The target was a peptidylprolyl isomerase from Dothideomycetes.

Target sequence: MLPSFTNFSRPLRQAAPTVIRSFSGTAAIMGVQKTVISEGSGASPQKGDTVTMEYTGWLRTPGQPEEKGKQFDSTTGRGSFQTPIGVGRVIKGWDEGVVTMKLGEKARLDITSDFAYGSQAFPGLIPPNSDLIFEVELKKIN

Starting antibody Fv, numbered sequentially along each chain: VH: QITLKESGPTLVKPTQTLTLTCTVSGFSFTSANFNWIRQPPGKALEWLGVIPTNDSTAYNAAFMSRLTITKDNSKNQVVLTMNNMDPVDTATYYCARNDFMGPHPAFDYWGQGTLVTVSS VL: DIQMTQSPSSLSASVGDRVTITCKASQDIDKFLAWYQQKPGKAPKLLIYDASNRETGVPDRFSGSGYGTDFTFTISSLQPEDIATYFCQQYLSSPWTFGQGTKLEIK

This is the structural model for those sequences.
Amino acid sequence: MLPSFTNFSRPLRQAAPTVIRSFSGTAAIMGVQKTVISEGSGASPQKGDTVTMEYTGWLRTPGQPEEKGKQFDSTTGRGSFQTPIGVGRVIKGWDEGVVTMKLGEKARLDITSDFAYGSQAFPGLIPPNSDLIFEVELKKIN
Amino acid sequence: QITLKESGPTLVKPTQTLTLTCTVSGFSFTSANFNWIRQPPGKALEWLGVIPTNDSTAYNAAFMSRLTITKDNSKNQVVLTMNNMDPVDTATYYCARNDFMGPHPAFDYWGQGTLVTVSS
Amino acid sequence: DIQMTQSPSSLSASVGDRVTITCKASQDIDKFLAWYQQKPGKAPKLLIYDASNRETGVPDRFSGSGYGTDFTFTISSLQPEDIATYFCQQYLSSPWTFGQGTKLEIK
């Protein structure tokens, strides 16, 4: 451990030894990072809009930030998900990530636990302090 | 209109198996987590377990040796099975949901409950 | 298991009074606490989640506050229809656990 000035030259405290950056050319961020899978066109949702989404969600494999772990949910086979966006009706990673999508866009959202469910658990579904990966599609706005 | 309704026997003898059914309507059945909670007379509510959207059930450890929670997607039903009932298991049994994608697992909709009495 | 202890166990107040109920967790539960109202013969109704957020459709007179282990639920001006048992619930970790309730009566 270095008690040196290098630990304090960064605006944020260095976290776990795993860096979240990927080789996709998209800068890794703490919180939520969106990577476009398939381009959309047209408008993005505004705060308070109702969005219709298709999604699949995975736990991120610890120590392997690009690797999808256990799938915990998917809209495949059960129909699209509708929610107001940007207003705290979904996890923060969705509120911040989905508002950047264009209609018809498919994207990957890499979400750190503090932008997901944090230290709370969903028994059977999401352990405490889980980072999440979503693949999402914005099907409809309003 | 979101509704949950518990049904099943109201009287069970000691050692028998209780089966309760929760019938759900008014929302996509497969998009929510379903919980069973009970309230013994004059006591606090007790969470029994959950069947989440991925069917990976989780149970309160105090009851897990006696509990099974299942779903029937074709009937929009959640089923609680509890073996080896005892008079201390007398309680009002509720099914409740939490919205999976919401920010918290608190229970936003509950059934009206059904009283199950366990006595000889 | 995380124990939730409510105080008082019962309370009698007049219409228009400010009512305060407390809930204490046996360990730090962050903000992960809900308050429910259960009217006689009815299912519980979610009022407050994450310690301080009102559920949709809940009147402004109901509020919550707190963090960590000490939480407070307040009715700013008691109404006749508020006769109920009120209880807290933690959802930090499984098993989810509930306070024993506070029975509220109108004088």
């Amino acid at each position: 451990m270095l008690p040196s000035f290098t630990n304090f030259s960064r605006p944020l405290r260095q976290a776990a030894p795993t860096v979240i950056r990927s080789f996709s050319g998209t800068a890794a961020i703490m919180g939520v990072q969106k990577t476009v899978i398939s381009e959309g066109s047209g408008a993005s949702p505004q705060k308070g809009d109702t969005v219709t989404m298709e999604y699949t969600g995975w736990l991120r494999t610890p120590g392997q930030p690009e690797e999808k772990g256990k799938q915990f949910d998917s809209t495949t086979g059960r129909g699209s998900f509708q929610t107001p966006i940007g207003v705290g009706r979904v996890i923060k990673g969705w509120d911040e990530g989905v508002v950047t999508m264009k209609l018809g866009e498919k994207a990957r959202l890499d979400i750190t636990s503090d932008f997901a469910y944090g230290s709370q658990a969903f028994p059977g579904l999401i352990p405490p302090n889980s980072d999440l990966i979503f693949e999402v599609e914005l099907k409809k706005i309003n | 209109q979101i509704t949950l309704k518990e049904s099943g026997p109201t009287l069970v003898k000691p050692t028998q198996t209780l089966t309760l059914t929760c019938t759900v309507s008014g929302f996509s059945f497969t998009s929510a987590n379903f919980n069973w909670i009970r309230q013994p007379p004059g006591k606090a509510l007790e969470w029994l377990g959950v069947i989440p959207t991925n069917d990976s059930t989780a149970y309160n450890a105090a009851f897990m040796s006696r509990l099974t929670i299942t779903k029937d997607n074709s009937k929009n039903q959640v089923v609680l099975t509890m073996n080896n009932m005892d008079p201390v298991d007398t309680a009002t049994y509720y099914c409740a949901r939490n919205d999976f994608m919401g920010p918290h697992p608190a229970f936003d909709y509950w059934g009206q409950g059904t009283l199950v009495t366990v006595s000889s | 298991d995380i124990q939730m202890t409510q105080s008082p166990s019962s309370l009698s107040a007049s219409v228009g009074d400010r009512v305060t109920i407390t809930c204490k967790a046996s360990q730090d539960i962050d903000k992960f606490l809900a308050w429910y109202q259960q009217k006689p013969g009815k299912a519980p109704k979610l009022l407050i989640y994450d310690a301080s957020n009102r559920e949709t459709g809940v009147p402004d007179r109901f509020s919550g506050s707190g963090y960590g282990t000490d939480f407070t639920f307040t009715i700013s001006s008691l109404q006749p229809e508020d006769i109920a048992t009120y209880f807290c619930q933690q959802y930090l970790s499984s098993p989810w656990t509930f306070g024993q309730g506070t029975k509220l009566e109108i004088k």

All structures and effects were computed rather than measured, with each outcome drawn from a comparison of predicted interfaces.

## Step 1: heavy F100L

The starting design served as the first template. In its CDR-H3 loop, heavy F100 lay against target Y55, F72, D73 and L125. With heavy F100L in place, recognition of the target was predicted to continue essentially unaltered, and the swap was not kept.

Leucine retained target D73 and L125 and made a backbone hydrogen bond to target Y117. The aromatic contacts were lost, as was a backbone hydrogen bond from heavy T30 to target R78. Gains and losses may have roughly cancelled.

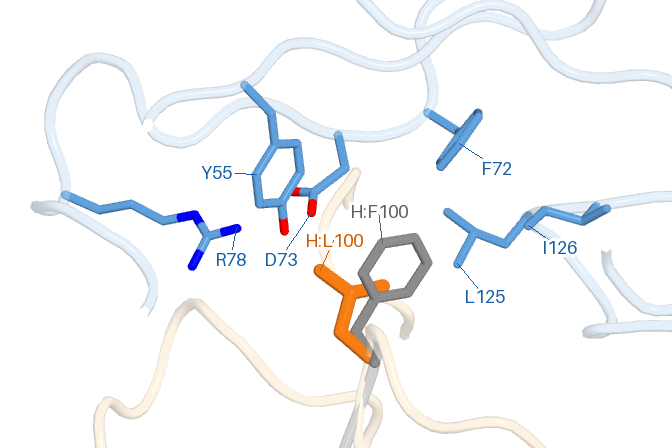
Heavy F100L, with the old side chain in gray, the new one in orange and target Y55, F72, D73, R78, L125 and I126 in blue. The close-ups each come from a single predicted structure, whose polar contacts are dashed; the description keeps to bonds found in a majority of the models.

## Step 2: heavy M101F

Heavy M101, also in CDR-H3, sat among the rings of target F81, W94 and F134. What heavy M101F did, basically, was leave predicted binding as it was, so the template kept methionine.

Phenylalanine held the same partners and added target Y55 and V90. This hydrophobic pocket apparently had room for a ring, but methionine may already have filled it adequately.

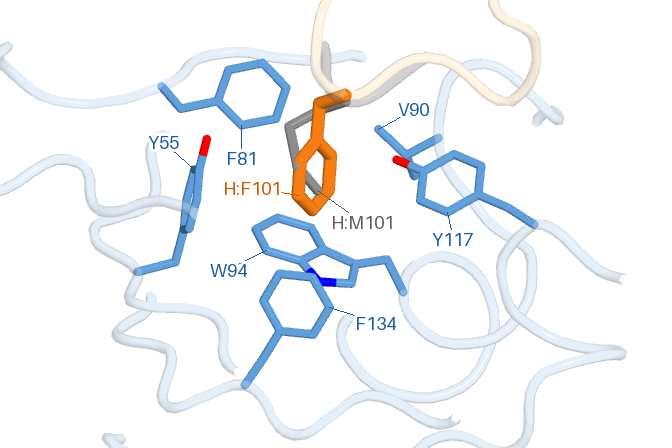
Heavy M101F among target Y55, F81, V90, W94, Y117 and F134.

## Step 3: light D30T

Light D30, in CDR-L1, only grazed target S119. For the light D30T variant, the computed strength of binding persisted, and the template was unchanged.

Threonine made no stable contact with the target. The negative charge at this peripheral position probably contributed little to that template.

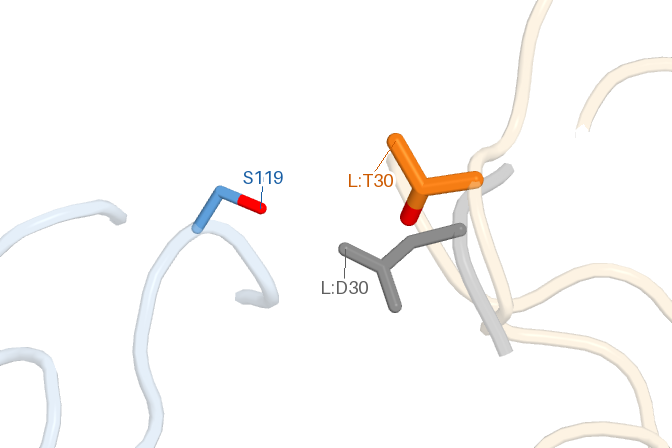
Light D30T near target S119.

## Step 4: heavy P105W

Heavy P105, in CDR-H3, rested against target Q120 and F122. In this model, heavy P105W appeared to leave the binder far better at binding the target, and the variant became the template.

Tryptophan kept both partners and also reached target Y117, A121 and I126. Nearby, heavy N33 gained contact with target F122, heavy V50 shifted from target P123 to F122, and light L92 met target Q120. Heavy P52 lost target G124, and heavy N54 lost target L125. The broad indole ring probably covered aromatic and aliphatic surface beyond the reach of proline, although the rearranged neighbors may also have contributed.

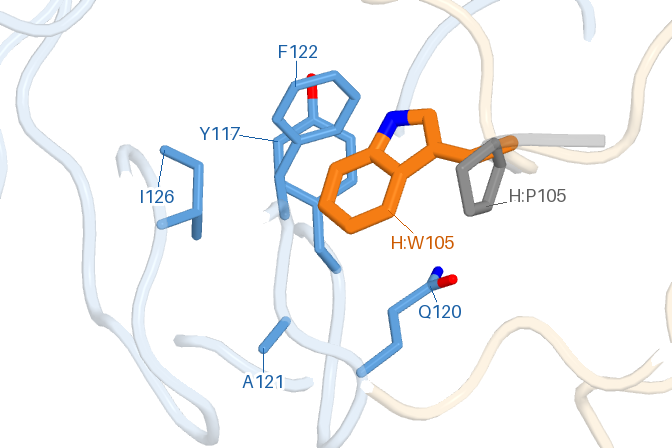
Heavy P105W with target Y117, Q120, A121, F122 and I126.

## Step 5: light L92V

Light L92, in CDR-L3, touched target S119 and Q120 and shared a backbone-to-backbone hydrogen bond with target A121. In silico, the light L92V variant's affinity was on par with that of the template, which retained leucine.

The shorter valine gave up target S119 but preserved the rest. A main-chain hydrogen bond can survive a change of side chain, which may explain the tolerance.

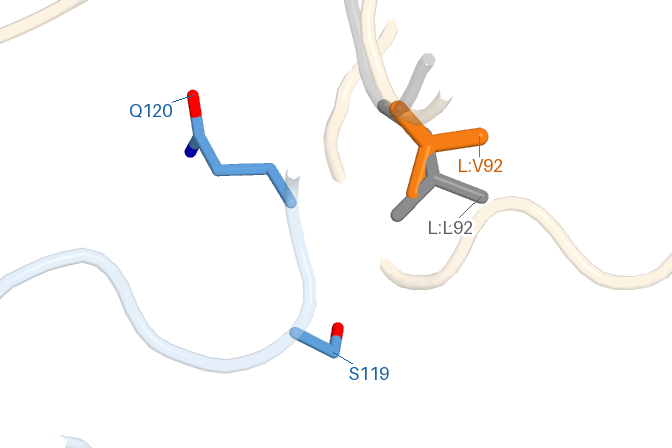
Light L92V beside target S119 and Q120.

## Step 6: heavy T30M

Heavy T30, in CDR-H1, hydrogen-bonded through its backbone to target R78. Were heavy T30M made, recognition was expected to remain much the same, and the swap was set aside.

Methionine kept the bond and also lay against target R78. Contact between such flexible side chains may have been too loose to add much.

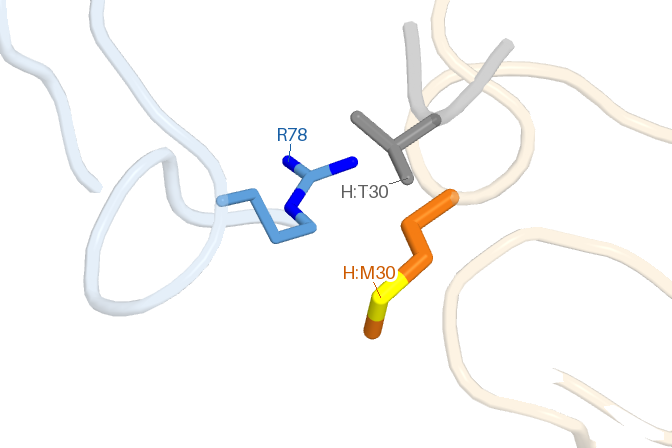
Heavy T30M next to target R78.

## Step 7: heavy N54D

Heavy N54, in CDR-H2, formed a hydrogen bond with the backbone of target F72. Heavy N54D basically left modelled binding where it was, and asparagine stayed.

Aspartate lost the bond and merely brushed target F72, D73 and L125. Its charged side chain cannot donate a hydrogen bond as an amide does, but the outcome suggested that this bond carried little weight.

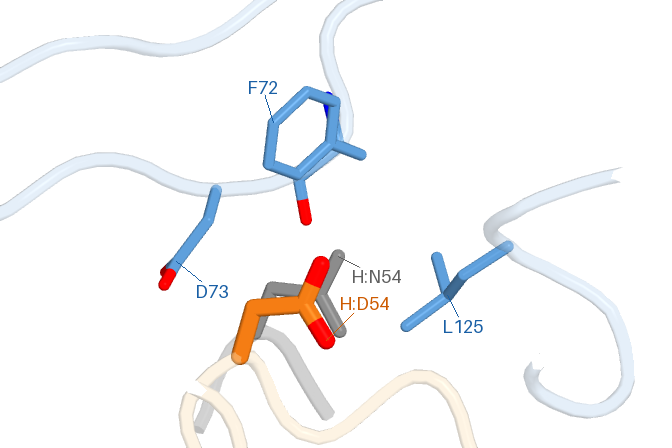
Heavy N54D with target F72, D73 and L125.

## Step 8: heavy S31H

Heavy S31, in CDR-H1, made only marginal contact with target R78. For the heavy S31H variant, the predicted strength of binding grew, and the swap joined heavy P105W in the template.

Histidine hydrogen-bonded to target R78 and to the backbone of target G79 and S80, while nestling against target R78 and F81. Heavy N54 also regained target L125. The imidazole ring likely bridged a gap that serine could not, offering polar atoms to the target strand and a flat face to its side chains.

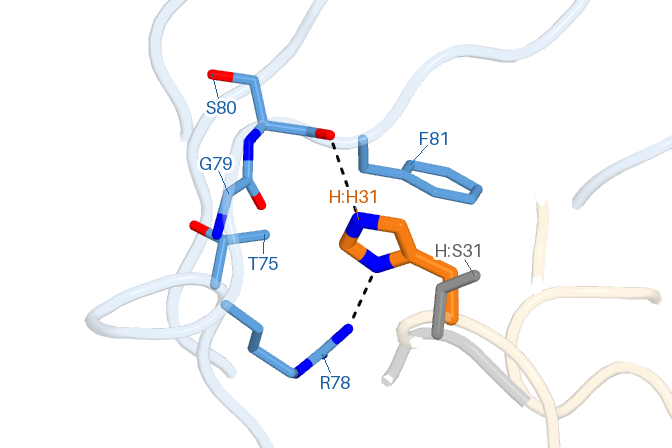
Heavy S31H with target T75, R78, G79, S80 and F81.

## Step 9: heavy M101L

In this template, heavy M101 contacted target Y55, F81, W94 and F134, and its backbone hydrogen-bonded to that of target I91. In the model, heavy M101L appeared to make the binder no better or worse at binding, and it was not adopted.

Leucine preserved these interactions and added target V90, while heavy F100 picked up target L125. Together with the phenylalanine result, this suggested that the pocket accepted large hydrophobic side chains with little regard for shape.

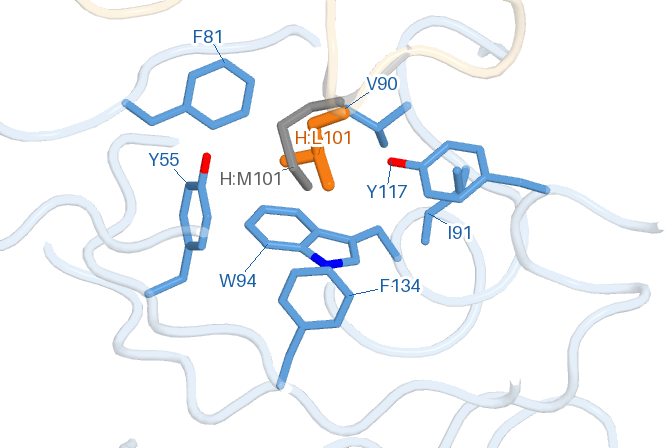
Heavy M101L among target Y55, F81, V90, I91, W94, Y117 and F134.

## Step 10: heavy G102R

Heavy G102, in CDR-H3, skimmed target R89, V90, I91 and Y117. The computed affinity of the heavy G102R variant roughly matched the template's, so glycine remained.

Arginine leaned on target R89, bringing like charges together. Heavy F100 gained target L125, but light D30 lost a hydrogen bond it had by then formed with target S119, and light L92 lost target Q120. Repulsion and these losses may have offset the added contact.

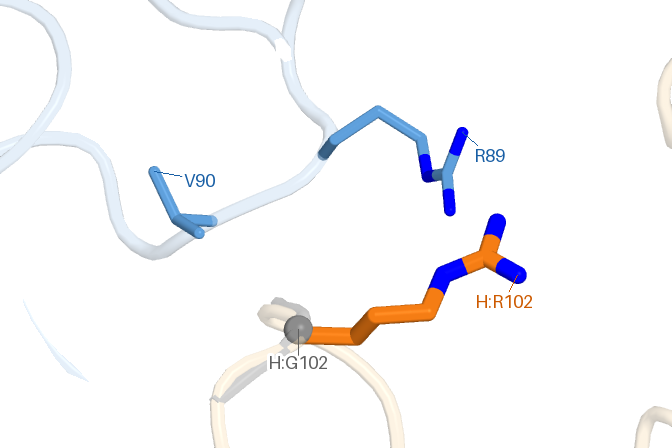
Heavy G102R beside target R89 and V90.

## Step 11: heavy V50I

Heavy V50, in CDR-H2, abutted target F122. With heavy V50I, recognition of the target was predicted to deteriorate, and the template kept valine.

Isoleucine still met target F122, but heavy P52, N54 and S56 all lost contact with target L125, which heavy F100 gained. The extra carbon plausibly crowded a snug site and disturbed the fit of CDR-H2 against the target loop.

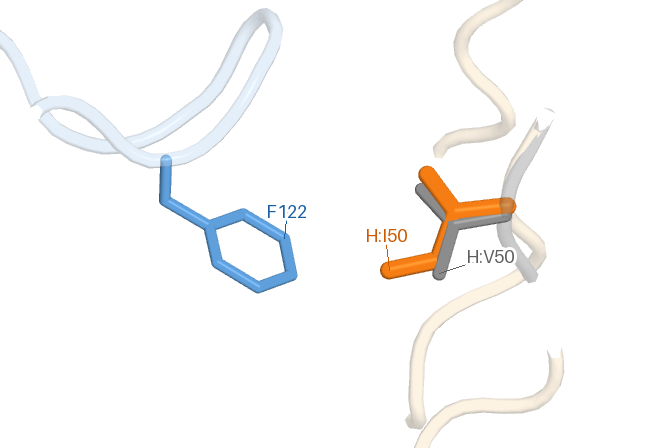
Heavy V50I next to target F122.

## Step 12: light L92Y

Light L92 still contacted target S119 and Q120 and bonded to the backbone of target A121. What light L92Y did, in essence, was leave predicted binding unchanged, and it was not carried forward.

Tyrosine kept target S119 and the backbone bond but lost target Q120. Valine and tyrosine had thus each shed a different contact without evident cost, consistent with the main chain mattering more here.

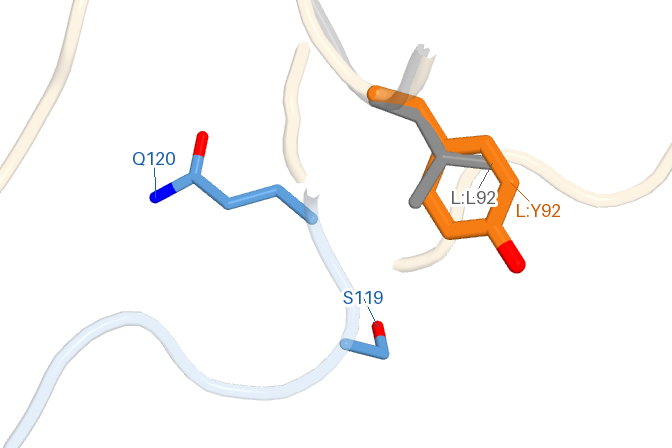
Light L92Y beside target S119 and Q120.

## Step 13: light F32Y

Light F32, in CDR-L1, lay over target S119 and Q120. For the light F32Y variant, the modelled strength of binding held steady, and phenylalanine was retained.

Tyrosine touched the same residues and formed no new hydrogen bond to the target. The ring common to both presumably supplied the contact.

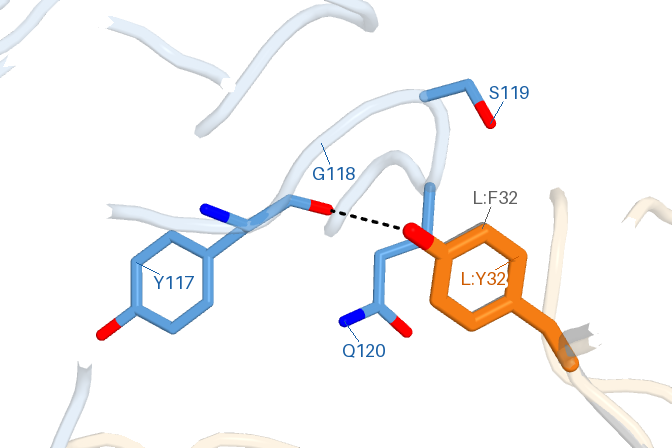
Light F32Y with target Y117, G118, S119 and Q120.

## Step 14: heavy S56T

Heavy S56, in CDR-H2, touched target L125. In silico, the affinity of the heavy S56T variant was level with that of the template, which stayed as it was.

Threonine kept that contact, and its added methyl group seemed to find nothing further to engage.

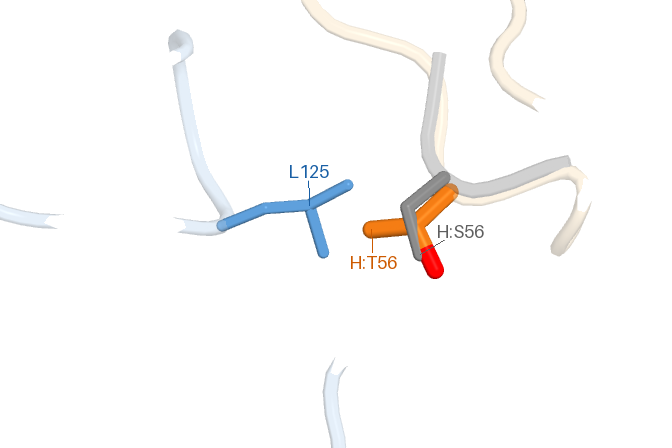
Heavy S56T near target L125.

## The resulting design and the target's preferences

The best design carried heavy S31H+P105W. It was predicted to bind far better than the starting design, and its interface was modelled with confidence.

Final sequence: VH: QITLKESGPTLVKPTQTLTLTCTVSGFSFTHANFNWIRQPPGKALEWLGVIPTNDSTAYNAAFMSRLTITKDNSKNQVVLTMNNMDPVDTATYYCARNDFMGPHWAFDYWGQGTLVTVSS VL: DIQMTQSPSSLSASVGDRVTITCKASQDIDKFLAWYQQKPGKAPKLLIYDASNRETGVPDRFSGSGYGTDFTFTISSLQPEDIATYFCQQYLSSPWTFGQGTKLEIK

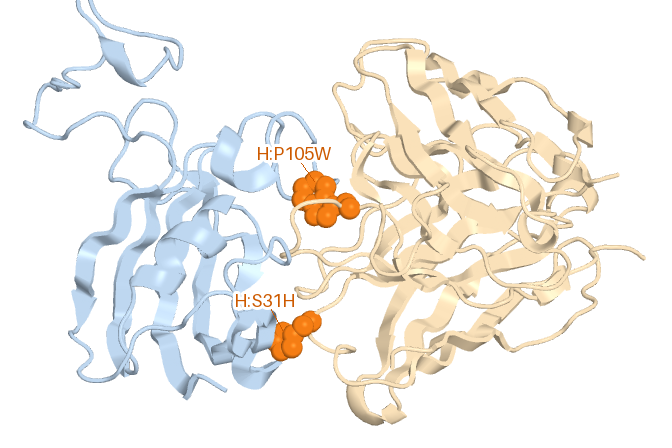
The whole final complex, with the target in pale blue, the binder in pale orange and the side chains of heavy H31 and W105 as orange spheres.

Above all, the predictions favored a large aromatic side chain at heavy 105, where tryptophan spanned target Y117, Q120, A121, F122 and I126. They also favored histidine at heavy 31, which combined ring contacts with hydrogen bonds along the target strand from R78 to F81.

Heavy 101 occupied the target's aromatic pocket, where methionine, leucine and phenylalanine served about equally, and heavy 100 accepted either phenylalanine or leucine. Only hydrophobic residues were tried at these positions. The light chain lined the target loop from S119 to P123, with an aromatic ring at light 32 and a backbone hydrogen bond at light 92 that tolerated varied side chains.

The predictions argued against enlarging heavy V50 to isoleucine, which cost CDR-H2 its contacts with target L125. They gave no reward for placing arginine opposite target R89, or for the swaps tried at heavy 30, 54 and 56 and light 30. Added contact alone was not enough: the favored swaps replaced small residues with rings that reached additional, chemically compatible target surface.